Side-chain swaps in a nanobody modelled against a Betulaceae phytocyanin domain-containing protein

The target is a phytocyanin domain-containing protein from Betulaceae, possibly a single domain of it: MAMQITLLILMLAMPLAYGAQHTVGGTNGWTTGQDYATWAAGEKFVVGDTLLFNYDSSHKVDVVSQADYTACNTAKPTTSYQNGPTTVNLTTAGSMYFICPTSGHCAGGMKLEGPCLHSWARQEAVLHIFT

The starting binder is a 119-residue nanobody (VHH): QVQLQESGGGLVQAGGSLRLSCAASGSISSMNIVGWYRQAPGKLRELVAAIYKDGMLDYADSVKGRFTISRDNAKNTVYLQMNSLKAEDTAVYYCNAGRSRGGKFNSYWGQGTQVTVSS

Modelled complex:
Amino acid sequence: MAMQITLLILMLAMPLAYGAQHTVGGTNGWTTGQDYATWAAGEKFVVGDTLLFNYDSSHKVDVVSQADYTACNTAKPTTSYQNGPTTVNLTTAGSMYFICPTSGHCAGGMKLEGPCLHSWARQEAVLHIFT
Amino acid sequence: QVQLQESGGGLVQAGGSLRLSCAASGSISSMNIVGWYRQAPGKLRELVAAIYKDGMLDYADSVKGRFTISRDNAKNTVYLQMNSLKAEDTAVYYCNAGRSRGGKFNSYWGQGTQVTVSS
């Protein structure tokens, strides 16, 4: 009985294929002056998760290269979102880089690096909790 | 480590004025951003006004022409002059200073001061 309940709980936990939603900046949302590196350090990003950006019309969410992230170069985003809220699917392991292209905003703190783990890392984390 | 303390909030009639002050325990002239943010219940924290390190000013569209940000670097103080106040300006107002160094951004926040605009 206990082993069947444990296996059922593990089977129910396996559909974490829906992933977790990470609200960028928590209740503060996507704005200048926020320390997104500290926020991100408290998160665990895995392929299949989503990022939720909440912001007003003064902001955008640009996906950029690492070099452009470091330099706050707004000229060549890979993808640009506006008219929030924006949900970004995490589809590829590795780091993604986000900035706001509004003048002064990236240097004013609106930049996020999201190191994203492979989908199998989520399943290992779940099994570790039960062992 | 920089501590920020807001003052000057309160209750004011629509059309009135308030001046907020933010005293910093350290230098604000070296910060990449100093500014004022606000948050009403159930809403996101939003930028109201900021001064960037190069002196560039940034205002939310909703406050342009009514609010003026300024600073006194010798006193390590940031000000927000709020004129022609509207009910929509009711919020907790937070002072912020942020420093970018080596790709990291460190941010310091005050505790907030309530501004309530009655109609």

The site consists mainly of target loops, notably T32 to D35 and the glycine-rich stretch from S103 to G109. At the start, binder Y37 and S107 hydrogen-bond to the first, binder I33, Y52, M56 and D58 meet the second, and binder F105 spans both. Numbering runs sequentially along each chain rather than following an antibody scheme. All structures and outcomes here come from computation, not from measurement. Each step is made on and compared with the incumbent, the best design so far, and its swaps are kept only if it comes out ahead.

Step 1 makes M56Y in CDR2, where the methionine rests against target S103. The variant comes out behind in the prediction. It has no reliable placement on the target, so a poor fit of the rigid ring is only a guess.

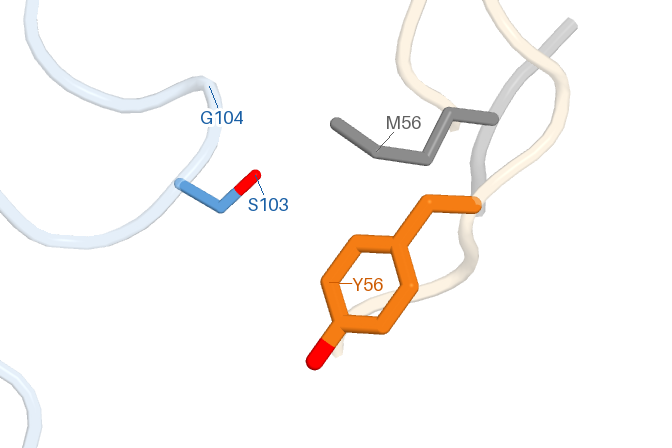
Binder M56Y beside target S103 and G104, with the old side chain gray, the new one orange and target residues blue. Each close-up shows one of several predicted models, with close polar atoms joined by dashes; only those that persist from model to model count as bonds in the text.

Step 2, N106A, shortens a CDR3 residue that grazes target D35. Predicted binding is weaker. The complex is uncertain, and so marginal a contact does not explain the loss.

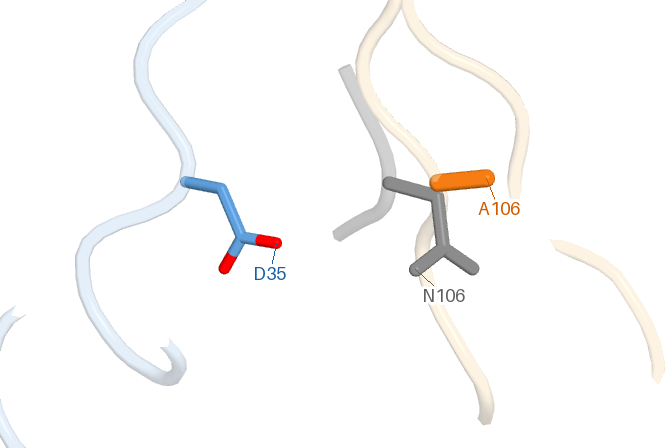
Binder N106A near target D35, with the variant laid onto the earlier pose.

Step 3 is F105Q in CDR3, whose phenyl ring lies across target G33, Q34, G108 and G109. This design is expected to be a weaker binder, and no dependable pose emerges. Glycines leave backbone exposed, and a flat ring probably covers it better than a flexible polar amide does.

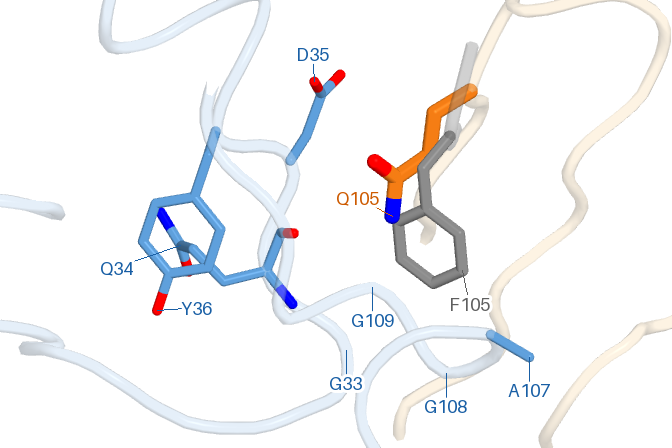
Binder F105Q overlaid on the earlier pose, among target G33 to Y36 and A107 to G109.

Step 4, I33L+F105A, replaces the same ring along with a CDR1 isoleucine that touches target G108. The pair comes out behind in the prediction, without a settled binding mode. Loss of the ring is a plausible cause, but this step cannot separate the swaps.

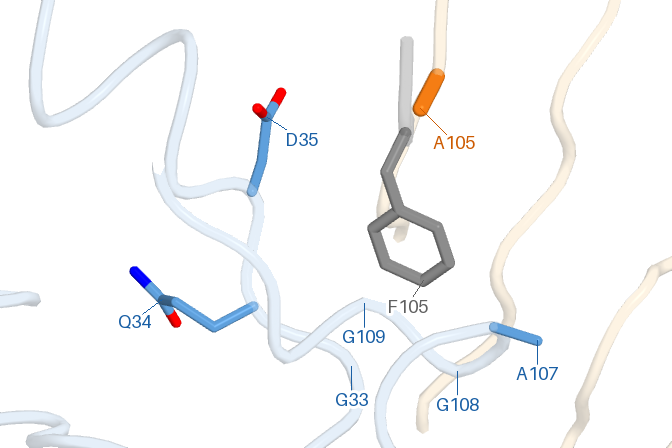
Binder F105A overlaid on the earlier pose, near target G33, Q34, G108 and G109.

Step 5 combines Y52E+N96S. In CDR2, Y52 sits against target G104, while N96 in CDR3 only brushes target G33. Predicted binding is weaker, and the new contacts cannot be read with confidence. Trading aromatic packing for a charge may be costly, though either swap could be responsible.

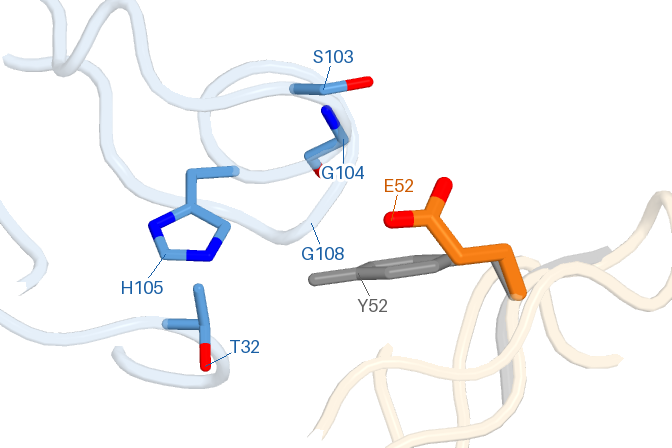
Binder Y52E overlaid on the earlier pose, near target S103, G104 and H105.

Step 6, F105Y, adds a hydroxyl to the ring spanning both target loops. The variant is expected to be a weaker binder. Its placement is unreliable, but the result suggests little tolerance for extra length or polarity at the ring's tip.

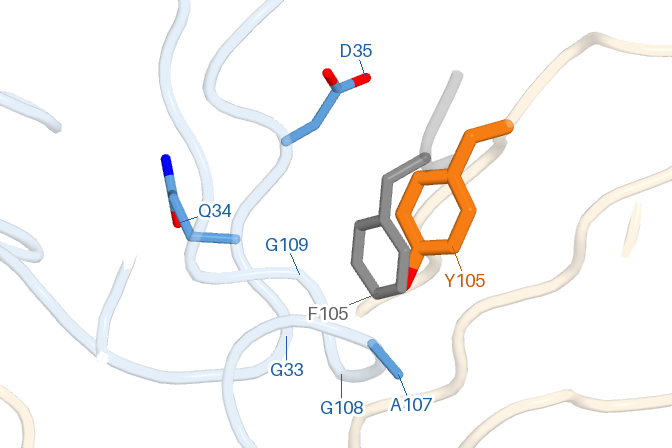
Binder F105Y overlaid on the earlier pose, among target G33 to D35 and A107 to G109.

Step 7 introduces S100D at a CDR3 serine that just reaches target A107. Predicted binding is far stronger, and this design becomes the incumbent. D100 packs against A107 and forms a salt bridge with target K111. The backbone of binder G103 also gains a hydrogen bond to K111, and binder F105 now contacts A107. The charge pair probably anchors CDR3 and helps its neighbours settle.

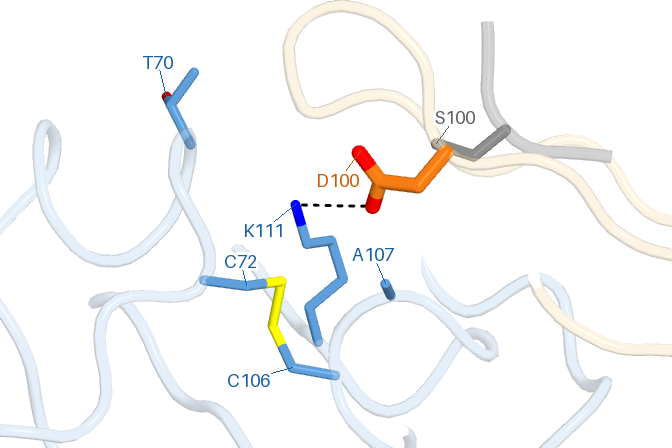
Binder S100D with target T70, C72, C106, A107 and K111.

Step 8 makes N32V in CDR1, where the asparagine lies against target A107. It comes out far behind in the prediction. Valine scarcely reaches A107, binder D100 loses both its packing and its salt bridge, and binder Y52 loses a hydrogen bond to target H105. N32 appears to support the interface beyond its own contact.

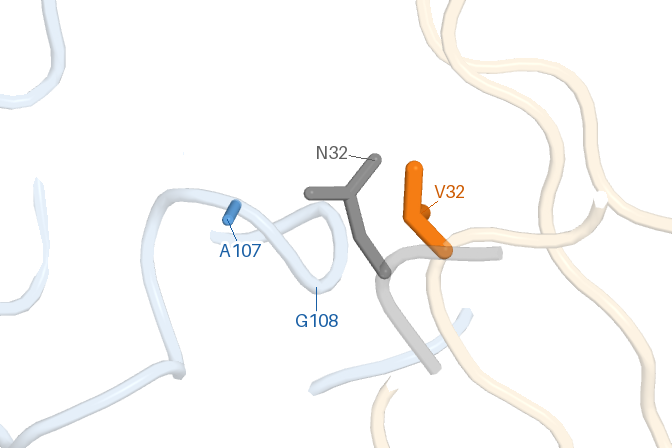
Binder N32V beside target A107 and G108.

Step 9, D58E, lengthens a CDR2 acid that in the incumbent only skims target H105. The variant is expected to be a stronger binder, and the swap is kept. E58 hydrogen-bonds to H105, presumably because the extra methylene brings the carboxylate within reach.

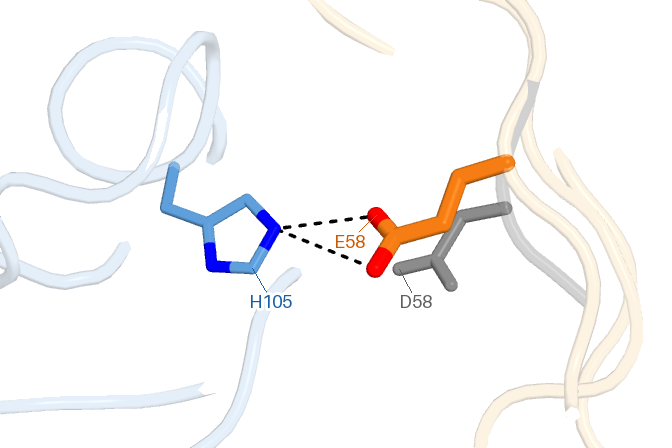
Binder D58E beside target H105.

Step 10, S107A, removes a CDR3 hydroxyl that bonds to the backbone of target G33. Predicted binding is essentially unchanged, so the incumbent stays. The alanine makes only glancing contact with target G33 and D35, but binder N96 picks up a hydrogen bond to the G33 backbone, which may compensate.

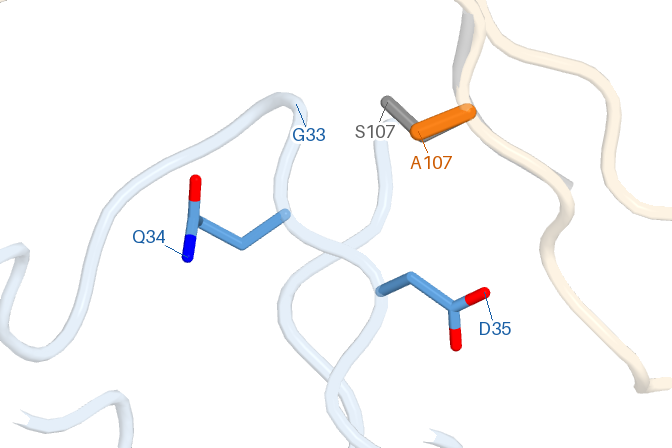
Binder S107A with target G33, Q34 and D35.

Step 11 is D100W+G103D in CDR3. D100 contacts target A107 and pairs with target K111, which also bonds to the G103 backbone. Predicted binding is much weaker. The tryptophan hydrogen-bonds to the A107 backbone and leans on K111, while D103 finds no stable partner. Binder N32 loses its contact with A107, and binder R45 its bond to target Q34. The missing salt bridge and the loss of a flexible glycine may both contribute.

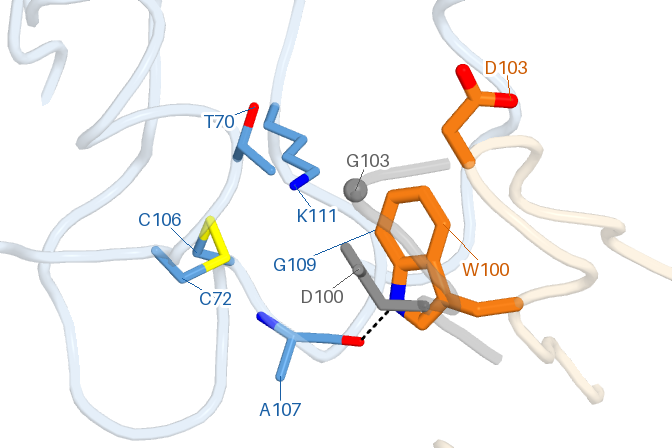
Binder D100W+G103D near target T70, A107, G109 and K111.

Step 12, N96S+G102D, alters CDR3 residues that lightly touch target G33 and T70, respectively. The design falls far behind in the prediction. Neither new residue holds a target contact, and the nanobody shifts, losing its Y37 packing against target T32 and the hydrogen bonds from its R45 and Y52 to target Q34 and H105. A change in CDR3 shape, from either swap, could account for this.

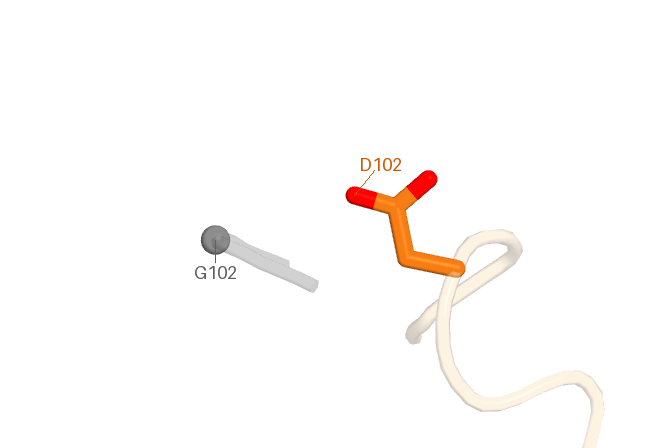
Binder G102D, with the old binder laid onto the new pose and no target residue close enough to draw.

Step 13 makes N32L+G103E, at the asparagine resting on target A107 and the glycine whose backbone bonds to target K111. It is expected to be a much weaker binder and yields no trustworthy complex. The cause is unresolved, although both positions were also changed in earlier designs that fell behind.

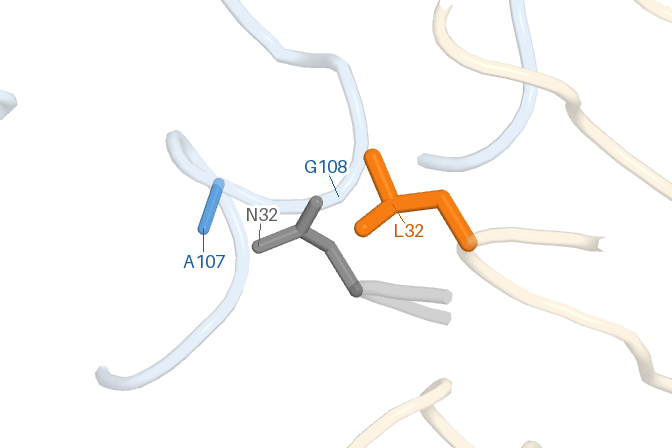
Binder N32L beside target A107 and G108.

Step 14, S107R, puts a long cationic side chain in place of the serine bonded to target G33. Predicted binding is far weaker. The arginine lies against G33 and hydrogen-bonds to the backbones of target Q34 and G108. Binder Y37 gains contacts with G33 but loses its bond to the target T32 backbone, while binder N32 and L44 part from target A107 and T27. Since alanine is tolerated here, the likely problem is bulk that disturbs the surrounding interface.

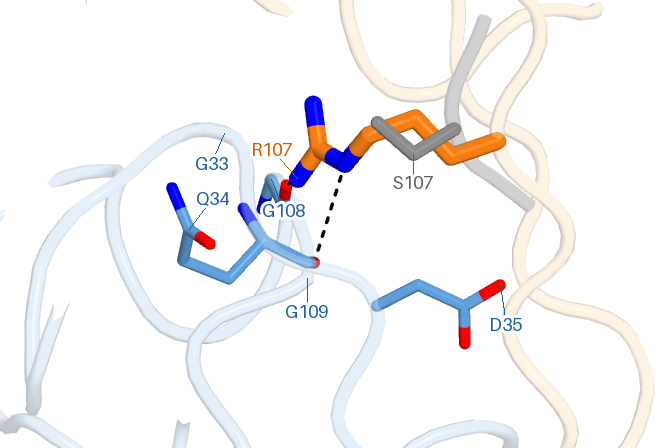
Binder S107R with target G33, Q34, D35, G108 and G109.

Step 15 pairs I33L+K104R. I33 touches target G108, and K104 in CDR3 has no persistent target contact. The pair comes out ahead in the prediction, and both swaps enter the incumbent. L33 reaches target T32 as well as G108, and R104 forms a salt bridge with target D35, packs against A37 and hydrogen-bonds to T38. The backbone bond to target K111 passes from binder G103 to G102, G103 bonds to target Y69 instead, and binder F105 loses contact with target Q34. Both new side chains add contacts, so neither can take sole credit. The tolerance of leucine here does point to F105A as the likelier liability in step 4.

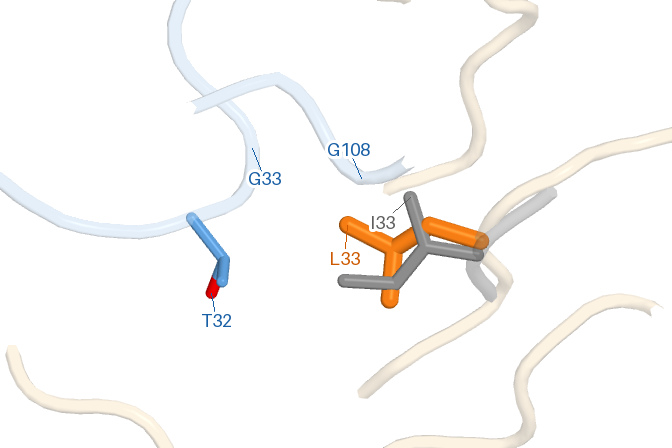
Binder I33L with target T32, G33 and G108.

Step 16, F105S, replaces the ring that now covers target G33, A107, G108 and G109. Predicted binding is much weaker, with no credible placement of the nanobody. A small polar side chain presumably cannot bridge the loops.

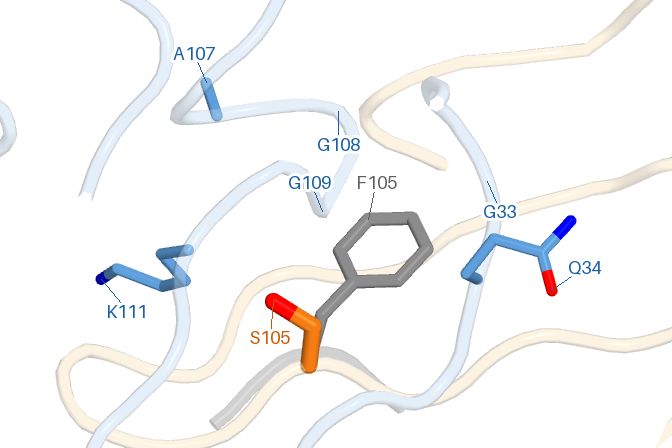
Binder F105S near target G33, Q34, A107 to G109 and K111.

Step 17 is D100M+G103M, changing the aspartate that engages target A107 and K111 and the glycine bonded to target Y69. It comes out far behind in the prediction. M100 packs against A107 and K111, and M103 against target Y69 and T70. However, the salt bridge and the bond from binder G102 to K111 are gone, and binder N32 and F105 both lose A107. As in step 11, added bulk seems a poor substitute for the charge pair and the glycine, whose roles remain unseparated.

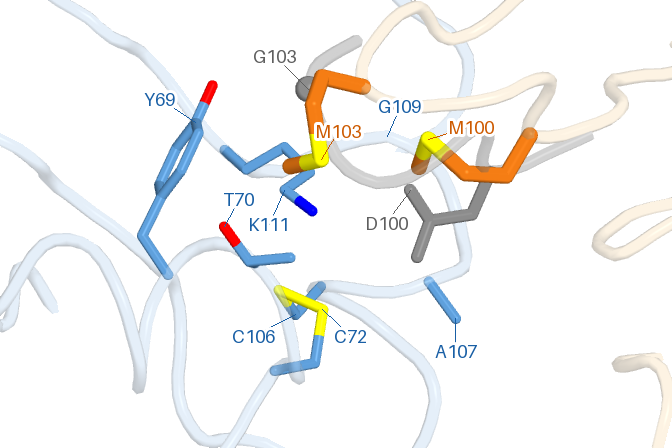
Binder D100M+G103M near target Y69, T70, A107 and K111.

Step 18, M56Y+F105I, changes the methionine on target S103 and the ring over target G33 and A107 to G109. The variant is expected to be a far weaker binder, and its pose is undetermined. M56Y was already unfavorable alone, so the effect of isoleucine cannot be isolated, though a branched side chain may cover the glycines poorly.

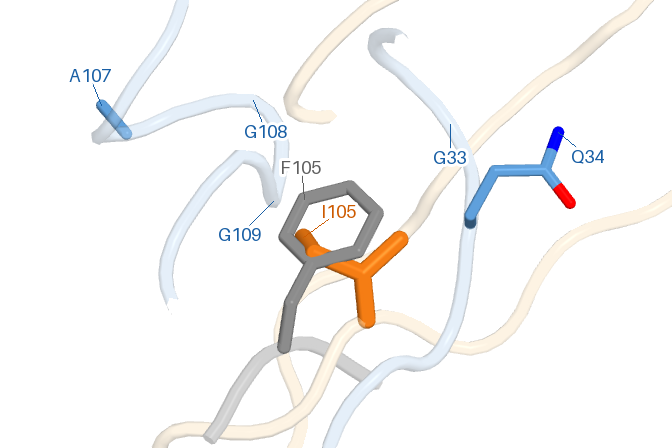
Binder F105I near target G33, Q34 and A107 to G109.

The best design overall carries I33L+D58E+S100D+K104R. Its modelled interface is confident, and its predicted binding is far stronger than that of the start. Its sequence is: QVQLQESGGGLVQAGGSLRLSCAASGSISSMNLVGWYRQAPGKLRELVAAIYKDGMLEYADSVKGRFTISRDNAKNTVYLQMNSLKAEDTAVYYCNAGRDRGGRFNSYWGQGTQVTVSS

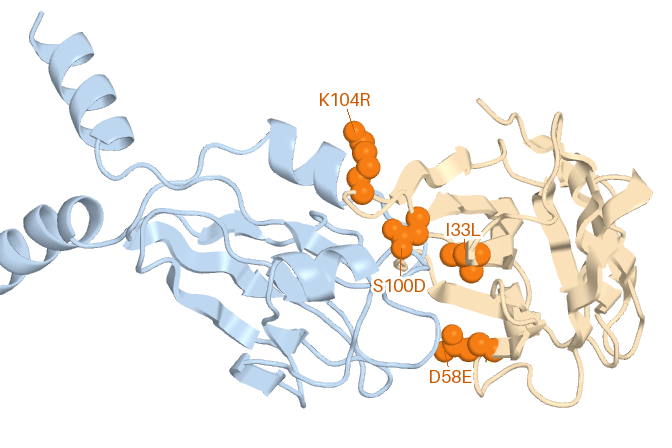
The whole final complex, with the target pale blue, the binder pale orange and side chains that differ from the start as orange spheres.

The predictions favor a binder that covers the target's glycine-rich loops with a flat, nonpolar ring and places complementary charges around them. Phenylalanine is preferred at binder position 105, where every design with a replacement, even tyrosine, falls behind. The clearest gain comes from aspartate at 100, facing target K111, and glutamate at 58 improves on aspartate in reaching target H105. Arginine at 104, against target D35, A37 and T38, is favored together with leucine at 33, against target T32 and G108.

The predictions also favor keeping binder N32 on target A107, binder M56 on target S103, and binder N106 despite its slight contact. Evidence for retaining binder Y52, G102 and G103 comes only from paired swaps, and the framework hydrogen bonds from Y37 and R45 are untested. Binder position 107 does best with a small side chain, serine or alanine. The changes to avoid are removing the phenyl ring, crowding CDR3 at its small residues and trading the K111 salt bridge for hydrophobic bulk, since new local contacts can come at the expense of the rest of the modelled interface.